Shaping a nanobody to fit a Bacillus cytoplasmic protein

The target is a cytoplasmic protein from Bacillus, possibly a single domain of it. Its binding site lies on a set of β-strands and extends over the adjoining loops and a helix. Every structure and binding effect described here is computed rather than measured.

Target sequence: MKYDYKITKYEDVDSLKIELPKEIEIVATFLEDDIQGIPIKWWLQQIDEVLNNIKEYNEFQGNLCAVQVKKEENLLVDLYSNHDPNICKIETTELRDLIEIWGQVQKNV

Starting nanobody: AVQLQASGGGFVQPGGSLRLSCAASGFIRRILRSGWFRQAPGKEREFVSSIGRVFGTTNYADSVKGRFTISRDNSKNTVYLQMNSLRAEDTATYYCAKEVLIRPGLSETYWGQGTQVTVSS

Predicted starting complex, target first:
Amino acid sequence: MKYDYKITKYEDVDSLKIELPKEIEIVATFLEDDIQGIPIKWWLQQIDEVLNNIKEYNEFQGNLCAVQVKKEENLLVDLYSNHDPNICKIETTELRDLIEIWGQVQKNV
Amino acid sequence: AVQLQASGGGFVQPGGSLRLSCAASGFIRRILRSGWFRQAPGKEREFVSSIGRVFGTTNYADSVKGRFTISRDNSKNTVYLQMNSLRAEDTATYYCAKEVLIRPGLSETYWGQGTQVTVSS
């Protein structure tokens, strides 16, 4: 993993928090808030269609973030501008790894 | 109810140009992409071009690449199709469409009324 991360729990509730470097803080919002309620497999598939050369390009949205997928690099946009800046870049494989890690951590809790 | 209003069609000679517009008559949340389809008499409706709302990614049918340019003005919820170097085979009714996100993994497509483009000598 290129990016340091830390899995903790929110005080007063039994839910997980992921702490990420400031340059990719939007990814934490995406993992914590957008991934809920839909199987991790669906989110991974959106990325894997590009990594496996099924599509040259993909994009998808959760409730808070939009994600652009290219072979090497993803863009994430905070649709409600809760971050400044409201866009970040992350390597496509690094985002995939974080999604997979997040999915595994939530299964073990 | 939200309606898509397509305009800008007309008659033009081969080699000429037209610009189509598609505006929404109301508020549409969560637009994923907007685009244009066309249908000539006796043929199936075919994809022409699309543009993503957030990232601005464009796609074109091979038959129009290099001649048509799609663009958008998100502040007006309007999509444009600049059609250059028009040919007789571009004659069709042009329909605008918007794909709207209902929830992650589920979307619906809204269609406008068509605007006629006729390319003839």
């Amino acid at each position: 993993m290129k990016y340091d991360y830390k899995i903790t729990k929110y005080e007063d509730v039994d839910s997980l928090k992921i702490e990420l470097p400031k340059e990719i803080e939007i990814v934490a919002t995406f993992l914590e808030d957008d991934i809920q309620g839909i199987p991790i497999k669906w989110w991974l598939q959106q990325i894997d269609e590009v990594l496996n050369n099924i599509k040259e390009y993909n994009e998808f949205q959760g409730n808070l973030c939009a994600v652009q997928v290219k072979k090497e690099e993803n863009l994430l946009v905070d649709l409600y501008s809760n971050h400044d800046p409201n866009i970040c870049k992350i390597e496509t494989t690094e985002l995939r790894d974080l999604i997979e890690i997040w999915g595994q951590v939530q299964k073990n809790v | 109810a939200v309606q898509l209003q397509a305009s800008g069609g007309g008659f033009v000679q081969p080699g000429g140009s037209l610009r189509l517009s598609c505006a929404a008559s109301g508020f549409i949340r969560r637009i994923l992409r907007s685009g244009w389809f066309r249908q000539a008499p006796g043929k199936e409706r075919e994809f022409v071009s699309s543009i993503g709302r957030v990232f601005g990614t464009t796609n074109y049918a091979d038959s129009v690449k290099g001649r048509f340019t799609i663009s958008r003005d998100n502040s007006k919820n309007t999509v444009y199709l600049q059609m250059n170097s028009l040919r007789a085979e571009d004659t069709a009714t042009y329909y605008c469409a918007k794909e709207v996100l209902i929830r992650p993994g589920l979307s619906e497509t809204y269609w406008g009324q068509g605007t006629q483009v006729t390319v003839s000598s």

Residues are numbered sequentially along each chain, not by an antibody scheme. At the start, the nanobody uses all three of its binding loops. In CDR1, R33 forms a salt bridge with target E59. In CDR2, V54 and F55 cover a largely nonpolar patch around target A66 and V77, and in CDR3, P104 rests against target I38, W43 and G62. Each round makes one or more swaps in the parent, the best nanobody so far, and is judged against it.

Round 1 makes T58Y in CDR2, which is predicted to strengthen the association with the target. The threonine has no lasting contact, and the tyrosine only grazes target Y57. More happens elsewhere: binder R33 trades its salt bridge for a hydrogen bond to target N58 and approaches target K55, while binder R30 gains a hydrogen bond to target N63. The benefit may come from this resettling more than from the ring itself. T58Y is carried forward.

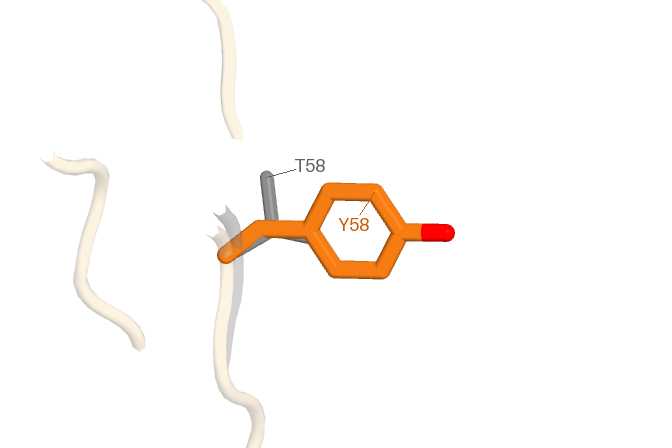
T58Y, with the old binder laid onto the new pose and no target residue near enough to draw; close-ups show old side chains in gray, new ones in orange and target residues in blue. In every panel, a dashed line is a polar contact in that particular model; the text counts only contacts that most of the models share.

Round 2 makes L32R in CDR1, and the variant loses heavily on predicted affinity. The leucine lies against target W42 and Q61, whereas the arginine variant cannot be placed reliably on the target. One possible cause is repulsion, since the new positive charge adjoins binder R33, which is already close to target K55.

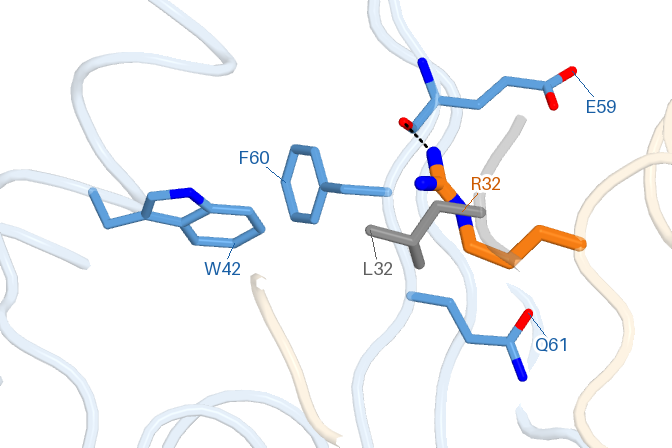
L32R beside target W42, E59, F60 and Q61.

After V54T in round 3, the binder is expected to hold the target far more loosely than the parent does. The valine touches target A66 while its backbone hydrogen-bonds to target E59; with threonine, no dependable complex emerges. The two side chains have nearly the same shape, which suggests that the trouble is a hydroxyl group in nonpolar surroundings.

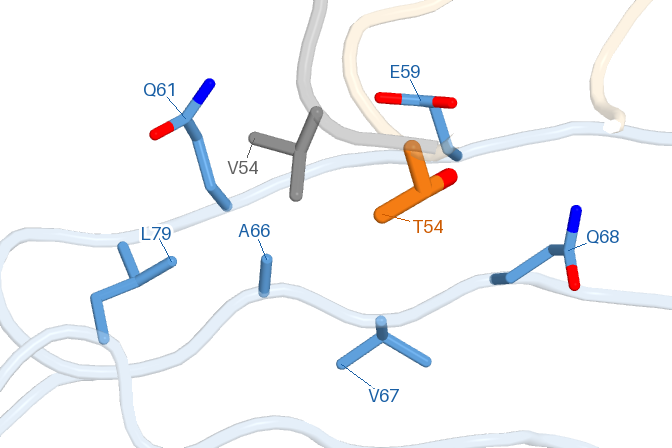
V54T laid onto the parent's pose, near target E59, Q61, A66 and L79.

Round 4 makes R33Y in CDR1, and its computed effect on binding is strongly unfavorable. The arginine hydrogen-bonds to target N58 and the backbone of E59. The tyrosine variant has no well-defined binding mode, so there are no new contacts to explain the loss.

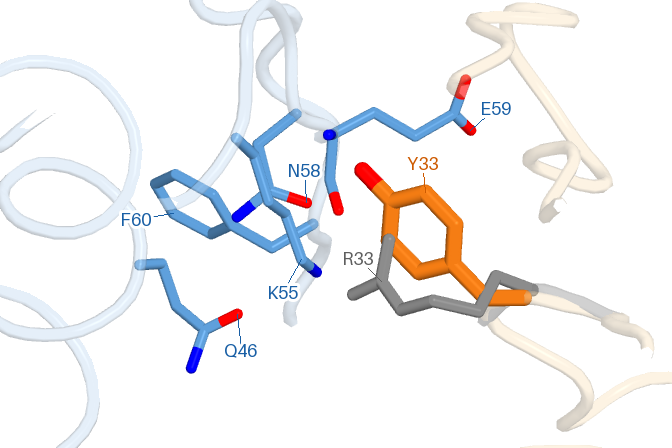
R33Y laid onto the parent's pose, near target K55, N58 and E59.

Round 5 combines R29K and R33Y in CDR1 with L101F in CDR3, and the binder is predicted to hold the target more firmly. Position 29 makes no stable contact before or after. Y33 keeps the arginine's hydrogen-bond partners, lies against target E59 and removes a positive charge from the vicinity of target K55. F101 meets target Q61 and G62, where the leucine met W42.

No single swap can take the credit. Because R33Y alone fares badly, it appears to need one or both companions. All three enter the parent.

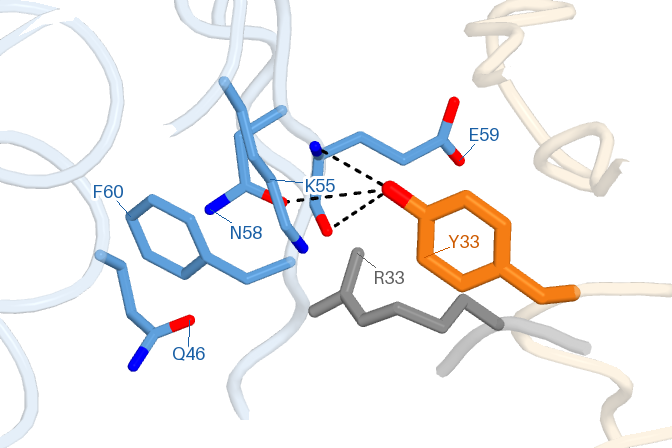
R33Y among target Q46, K55, N58, E59 and F60.

Round 6 applies V54T to this parent, and it greatly weakens the modelled association. The valine still contacts target A66 and E59, and the threonine variant again finds no convincing placement. The changes in the other loops do not seem to make this spot more tolerant of a polar group.

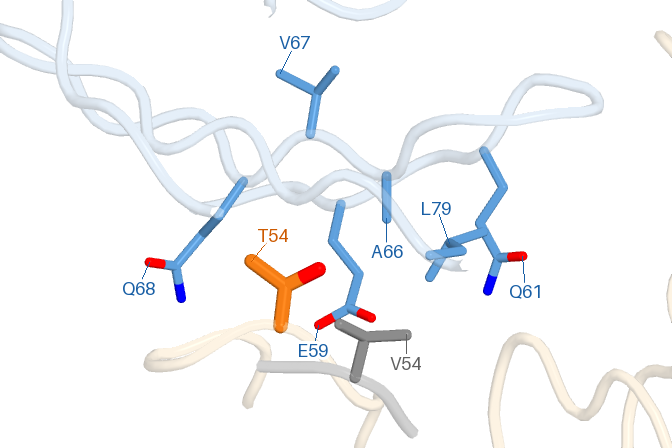
V54T laid onto the parent's pose, with target E59, A66, V67 and Q68.

Round 7 makes Y33V, which roughly ties with the parent on predicted affinity. Valine gives up the tyrosine's contacts with target N58 and E59, and binder F101 leaves target Q61. Meanwhile K65, in the nanobody framework, gains a salt bridge with target E56, which may compensate. The ring thus looks dispensable in this setting, but without a gain the parent keeps Y33.

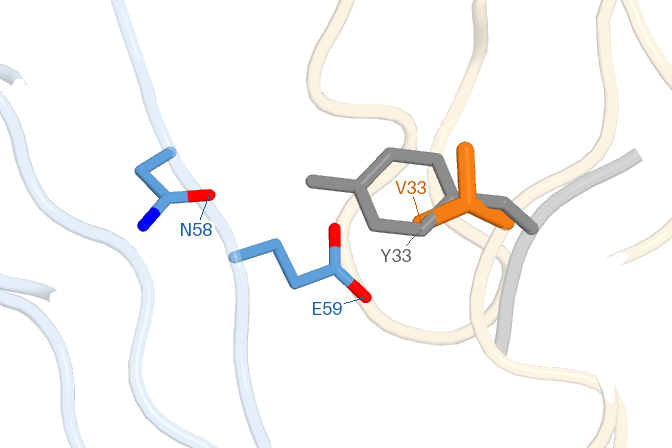
Y33V beside target N58 and E59.

After L32R in round 8, the binder is expected to grip the target more tightly than the parent does. Where leucine rests on target Q61, the longer arginine hydrogen-bonds to target Q46, N58 and the backbone of E59, despite the nearby positive charge of target K55. Binder R30 shifts to target N63, binder F101 moves to target W42, and binder K65 pairs with target E56.

This is the swap that fared badly in round 2. A plausible difference is that binder position 33 is now neutral, leaving room for one positive charge here, although positions 29 and 101 have also changed. L32R is kept.

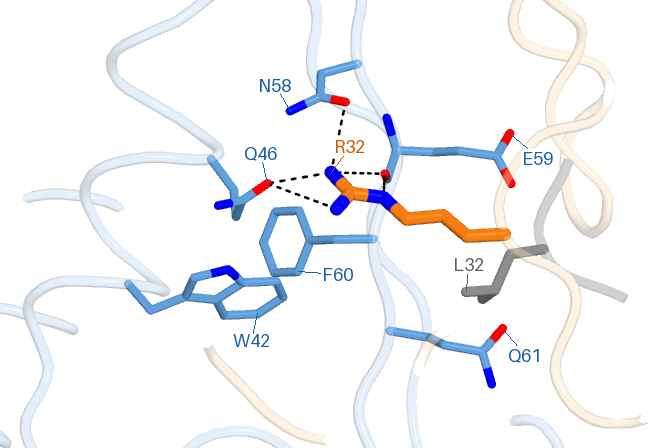
L32R among target W42, Q46, N58, E59 and Q61.

Round 9 returns to V54T, and the computed effect is strongly unfavorable. The valine's contacts with target A66 and E59 again give way to an uncertain complex. The same result in three different parents points to a local requirement, probably for nonpolar surface.

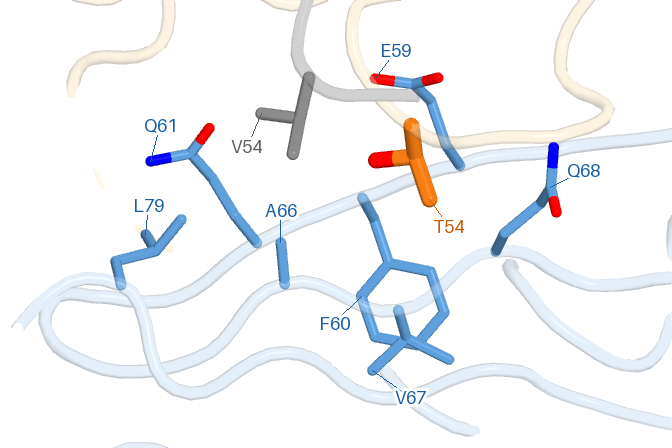
V54T laid onto the parent's pose, near target E59, F60, A66 and L79.

With Y33R in round 10, the binder is predicted to hold the target much less firmly. The tyrosine engages target N58 and E59, but the variant has no trustworthy placement. Arginine was acceptable here next to L32, so the likely problem is adjacent positive charges near target K55, as in round 2.

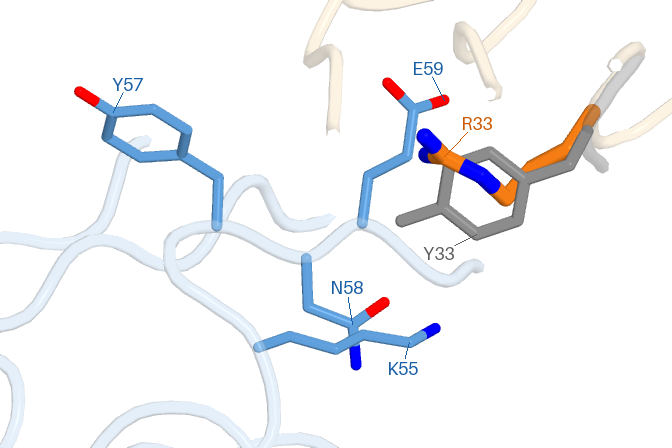
Y33R laid onto the parent's pose, with target K55, Y57, N58 and E59.

Round 11 makes G52Y in CDR2, which sharply weakens the modelled association. The glycine just brushes target E59, and no clear binding mode survives its replacement. A residue with little contact need not mark free space: a bulky ring may crowd the target strand, or the loop may depend on glycine's backbone freedom.

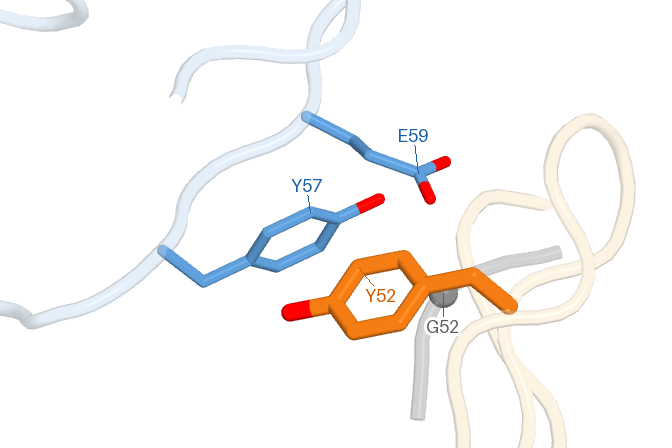
G52Y beside target Y57 and E59.

Round 12 makes Y58W, and the variant loses by a wide margin on predicted affinity. Both rings lie against target Y57, so the contacts do not explain the difference. One aromatic residue cannot be assumed to stand in for another.

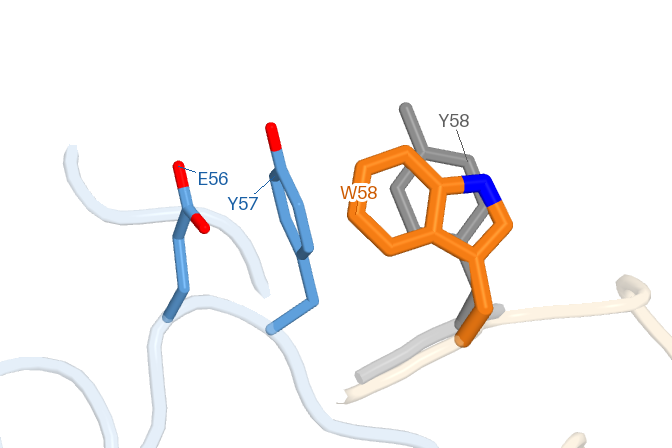
Y58W beside target E56 and Y57.

After V54K in round 13, the binder is expected to hold on far more loosely. Valine sits against target A66, whereas the lysine variant cannot be positioned with confidence. Burying a charge is costly, and a long, charged side chain probably suits this nonpolar patch poorly.

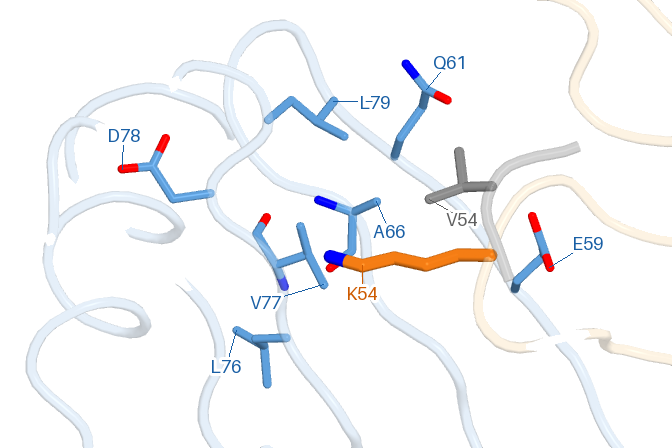
V54K laid onto the parent's pose, near target A66, V77, D78 and L79.

Round 14 makes T57N in CDR2, with a strongly unfavorable computed effect. The threonine nestles against target Y57, N58 and E59, hydrogen-bonds to target E59 and Q68, and also reaches E59 through its backbone. Asparagine yields no reliable complex. It too can form hydrogen bonds, but its longer, flat amide presumably cannot reproduce the fit of a compact, branched alcohol.

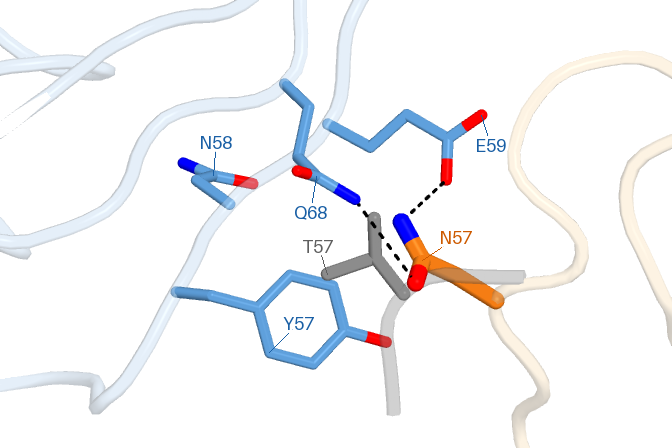
T57N among target Y57, N58, E59 and Q68.

With R32K, Y33R and L101F's phenylalanine changed by F101H in round 15, the binder is predicted to hold the target far less firmly. In the parent, R32 and Y33 bond to target N58 and E59, and F101 leans on target W42. The variant's placement is unresolved. It again has positive charges at both 32 and 33, but the shorter lysine or the more polar histidine could also contribute.

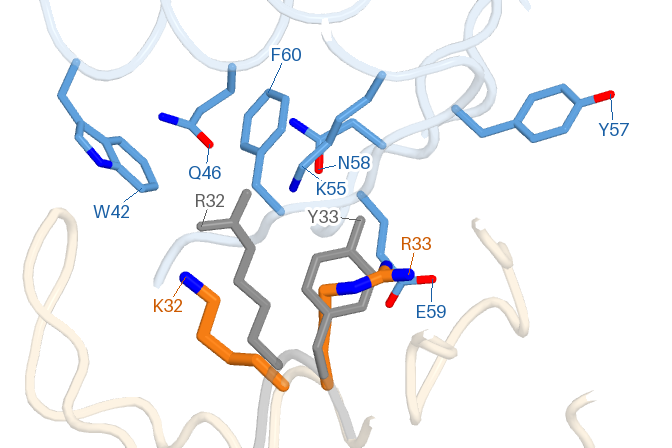
R32K and Y33R laid onto the parent's pose, near target Q46, K55, N58 and E59.

Round 16 combines F55R, Y58P and N59G in CDR2, which together greatly weaken the predicted association. Binder F55 spreads over target E59, A66, V67, Q68, L75 and V77, while binder Y58 and N59 engage target Y57. No credible complex is found for the variant. A charge on the nonpolar patch and a backbone disturbed by proline and glycine are both plausible causes, and this round cannot separate them.

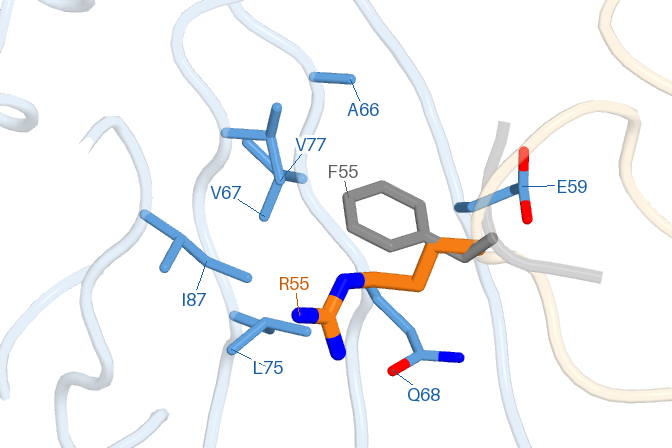
F55R laid onto the parent's pose, with target E59, A66, Q68, L75 and V77.

Round 17 makes V54Y, and the variant loses on predicted affinity. Tyrosine preserves the contacts with target E59 and A66, adds packing against target Q61 and L79, and hydrogen-bonds to Q61. More contacts need not mean a better fit. The loss is milder than with threonine or lysine, perhaps because the ring supplies nonpolar surface while being too large for the spot. Valine stays.

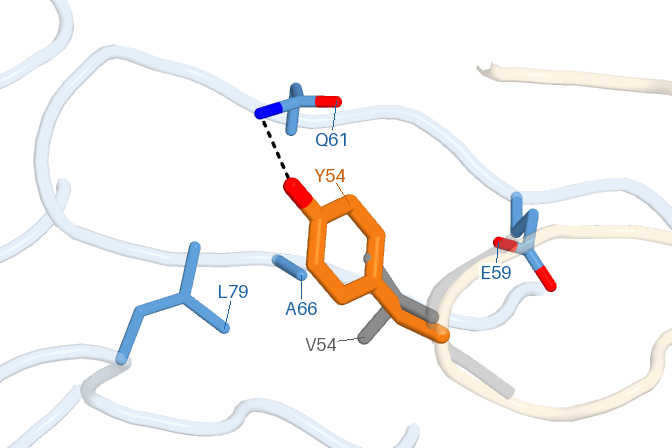
V54Y among target E59, Q61, A66 and L79.

After I31L in CDR1 in round 18, the binder is expected to hold the target more tightly than the parent does. Neither side chain makes a persistent contact with the target, so the contacts offer no explanation. An effect on the shape of the loop between binder R30 and R32 is possible. I31L joins the parent.

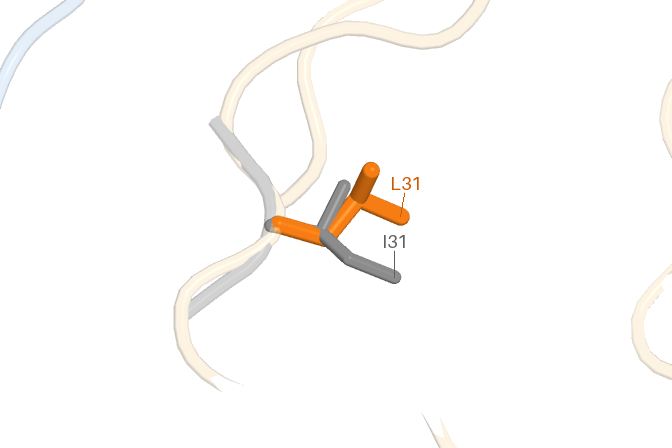
I31L, with no target residue near enough to draw.

Round 19 applies Y33R to this parent, and the computed effect is strongly unfavorable. The tyrosine still bonds to target N58 and E59, and the arginine variant again lacks a settled position. The suspected conflict with binder R32 apparently persists after I31L.

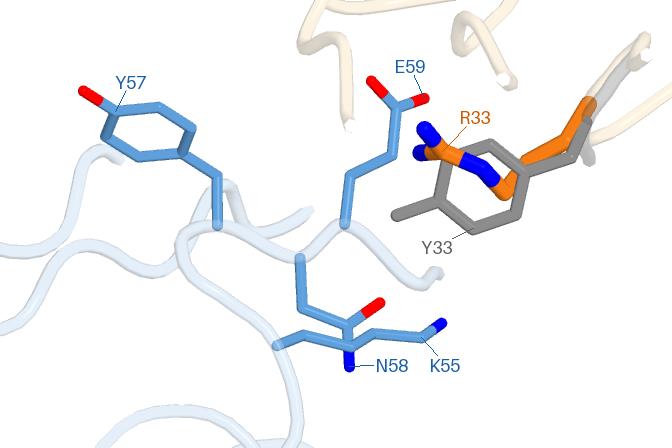
Y33R laid onto the parent's pose, near target K55, Y57, N58 and E59.

The best design is therefore that of round 18, carrying R29K, I31L, L32R, R33Y, T58Y and L101F. It is predicted to bind far better than the starting nanobody, although confidence in its modelled interface is only moderate.

Final nanobody: AVQLQASGGGFVQPGGSLRLSCAASGFIKRLRYSGWFRQAPGKEREFVSSIGRVFGTYNYADSVKGRFTISRDNSKNTVYLQMNSLRAEDTATYYCAKEVFIRPGLSETYWGQGTQVTVSS

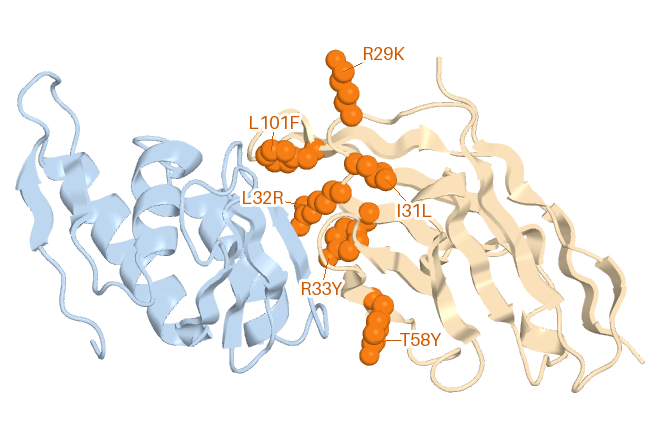
The whole final complex, with the target in pale blue, the binder in pale orange and the side chains that differ from the start as orange spheres.

The predictions favor a binder that follows the target from E56 to E59, with CDR2 backbone hydrogen bonds converging on target E59. In that loop they favor glycine at 52, a small nonpolar valine at 54, threonine at 57 and tyrosine at 58. Binder F55 covers the nonpolar patch, though it is never varied alone. In CDR1, the preferred pair is a hydrogen-bonding arginine at 32 beside an uncharged residue, here tyrosine, at 33, with leucine at 31. Around this core, binder F101 and P104 offer nonpolar surface to target W42, P104 also meets target W43, binder R30 bonds to target N63, and binder K65 pairs with target E56.

The predictions disfavor positive charges at both binder positions 32 and 33, polar or bulky residues at 54, a large ring at 52, and even the seemingly mild swaps T57N and Y58W. The preference at 54 holds in every parent tested, whereas 32 and 33 depend on their setting and are best chosen together.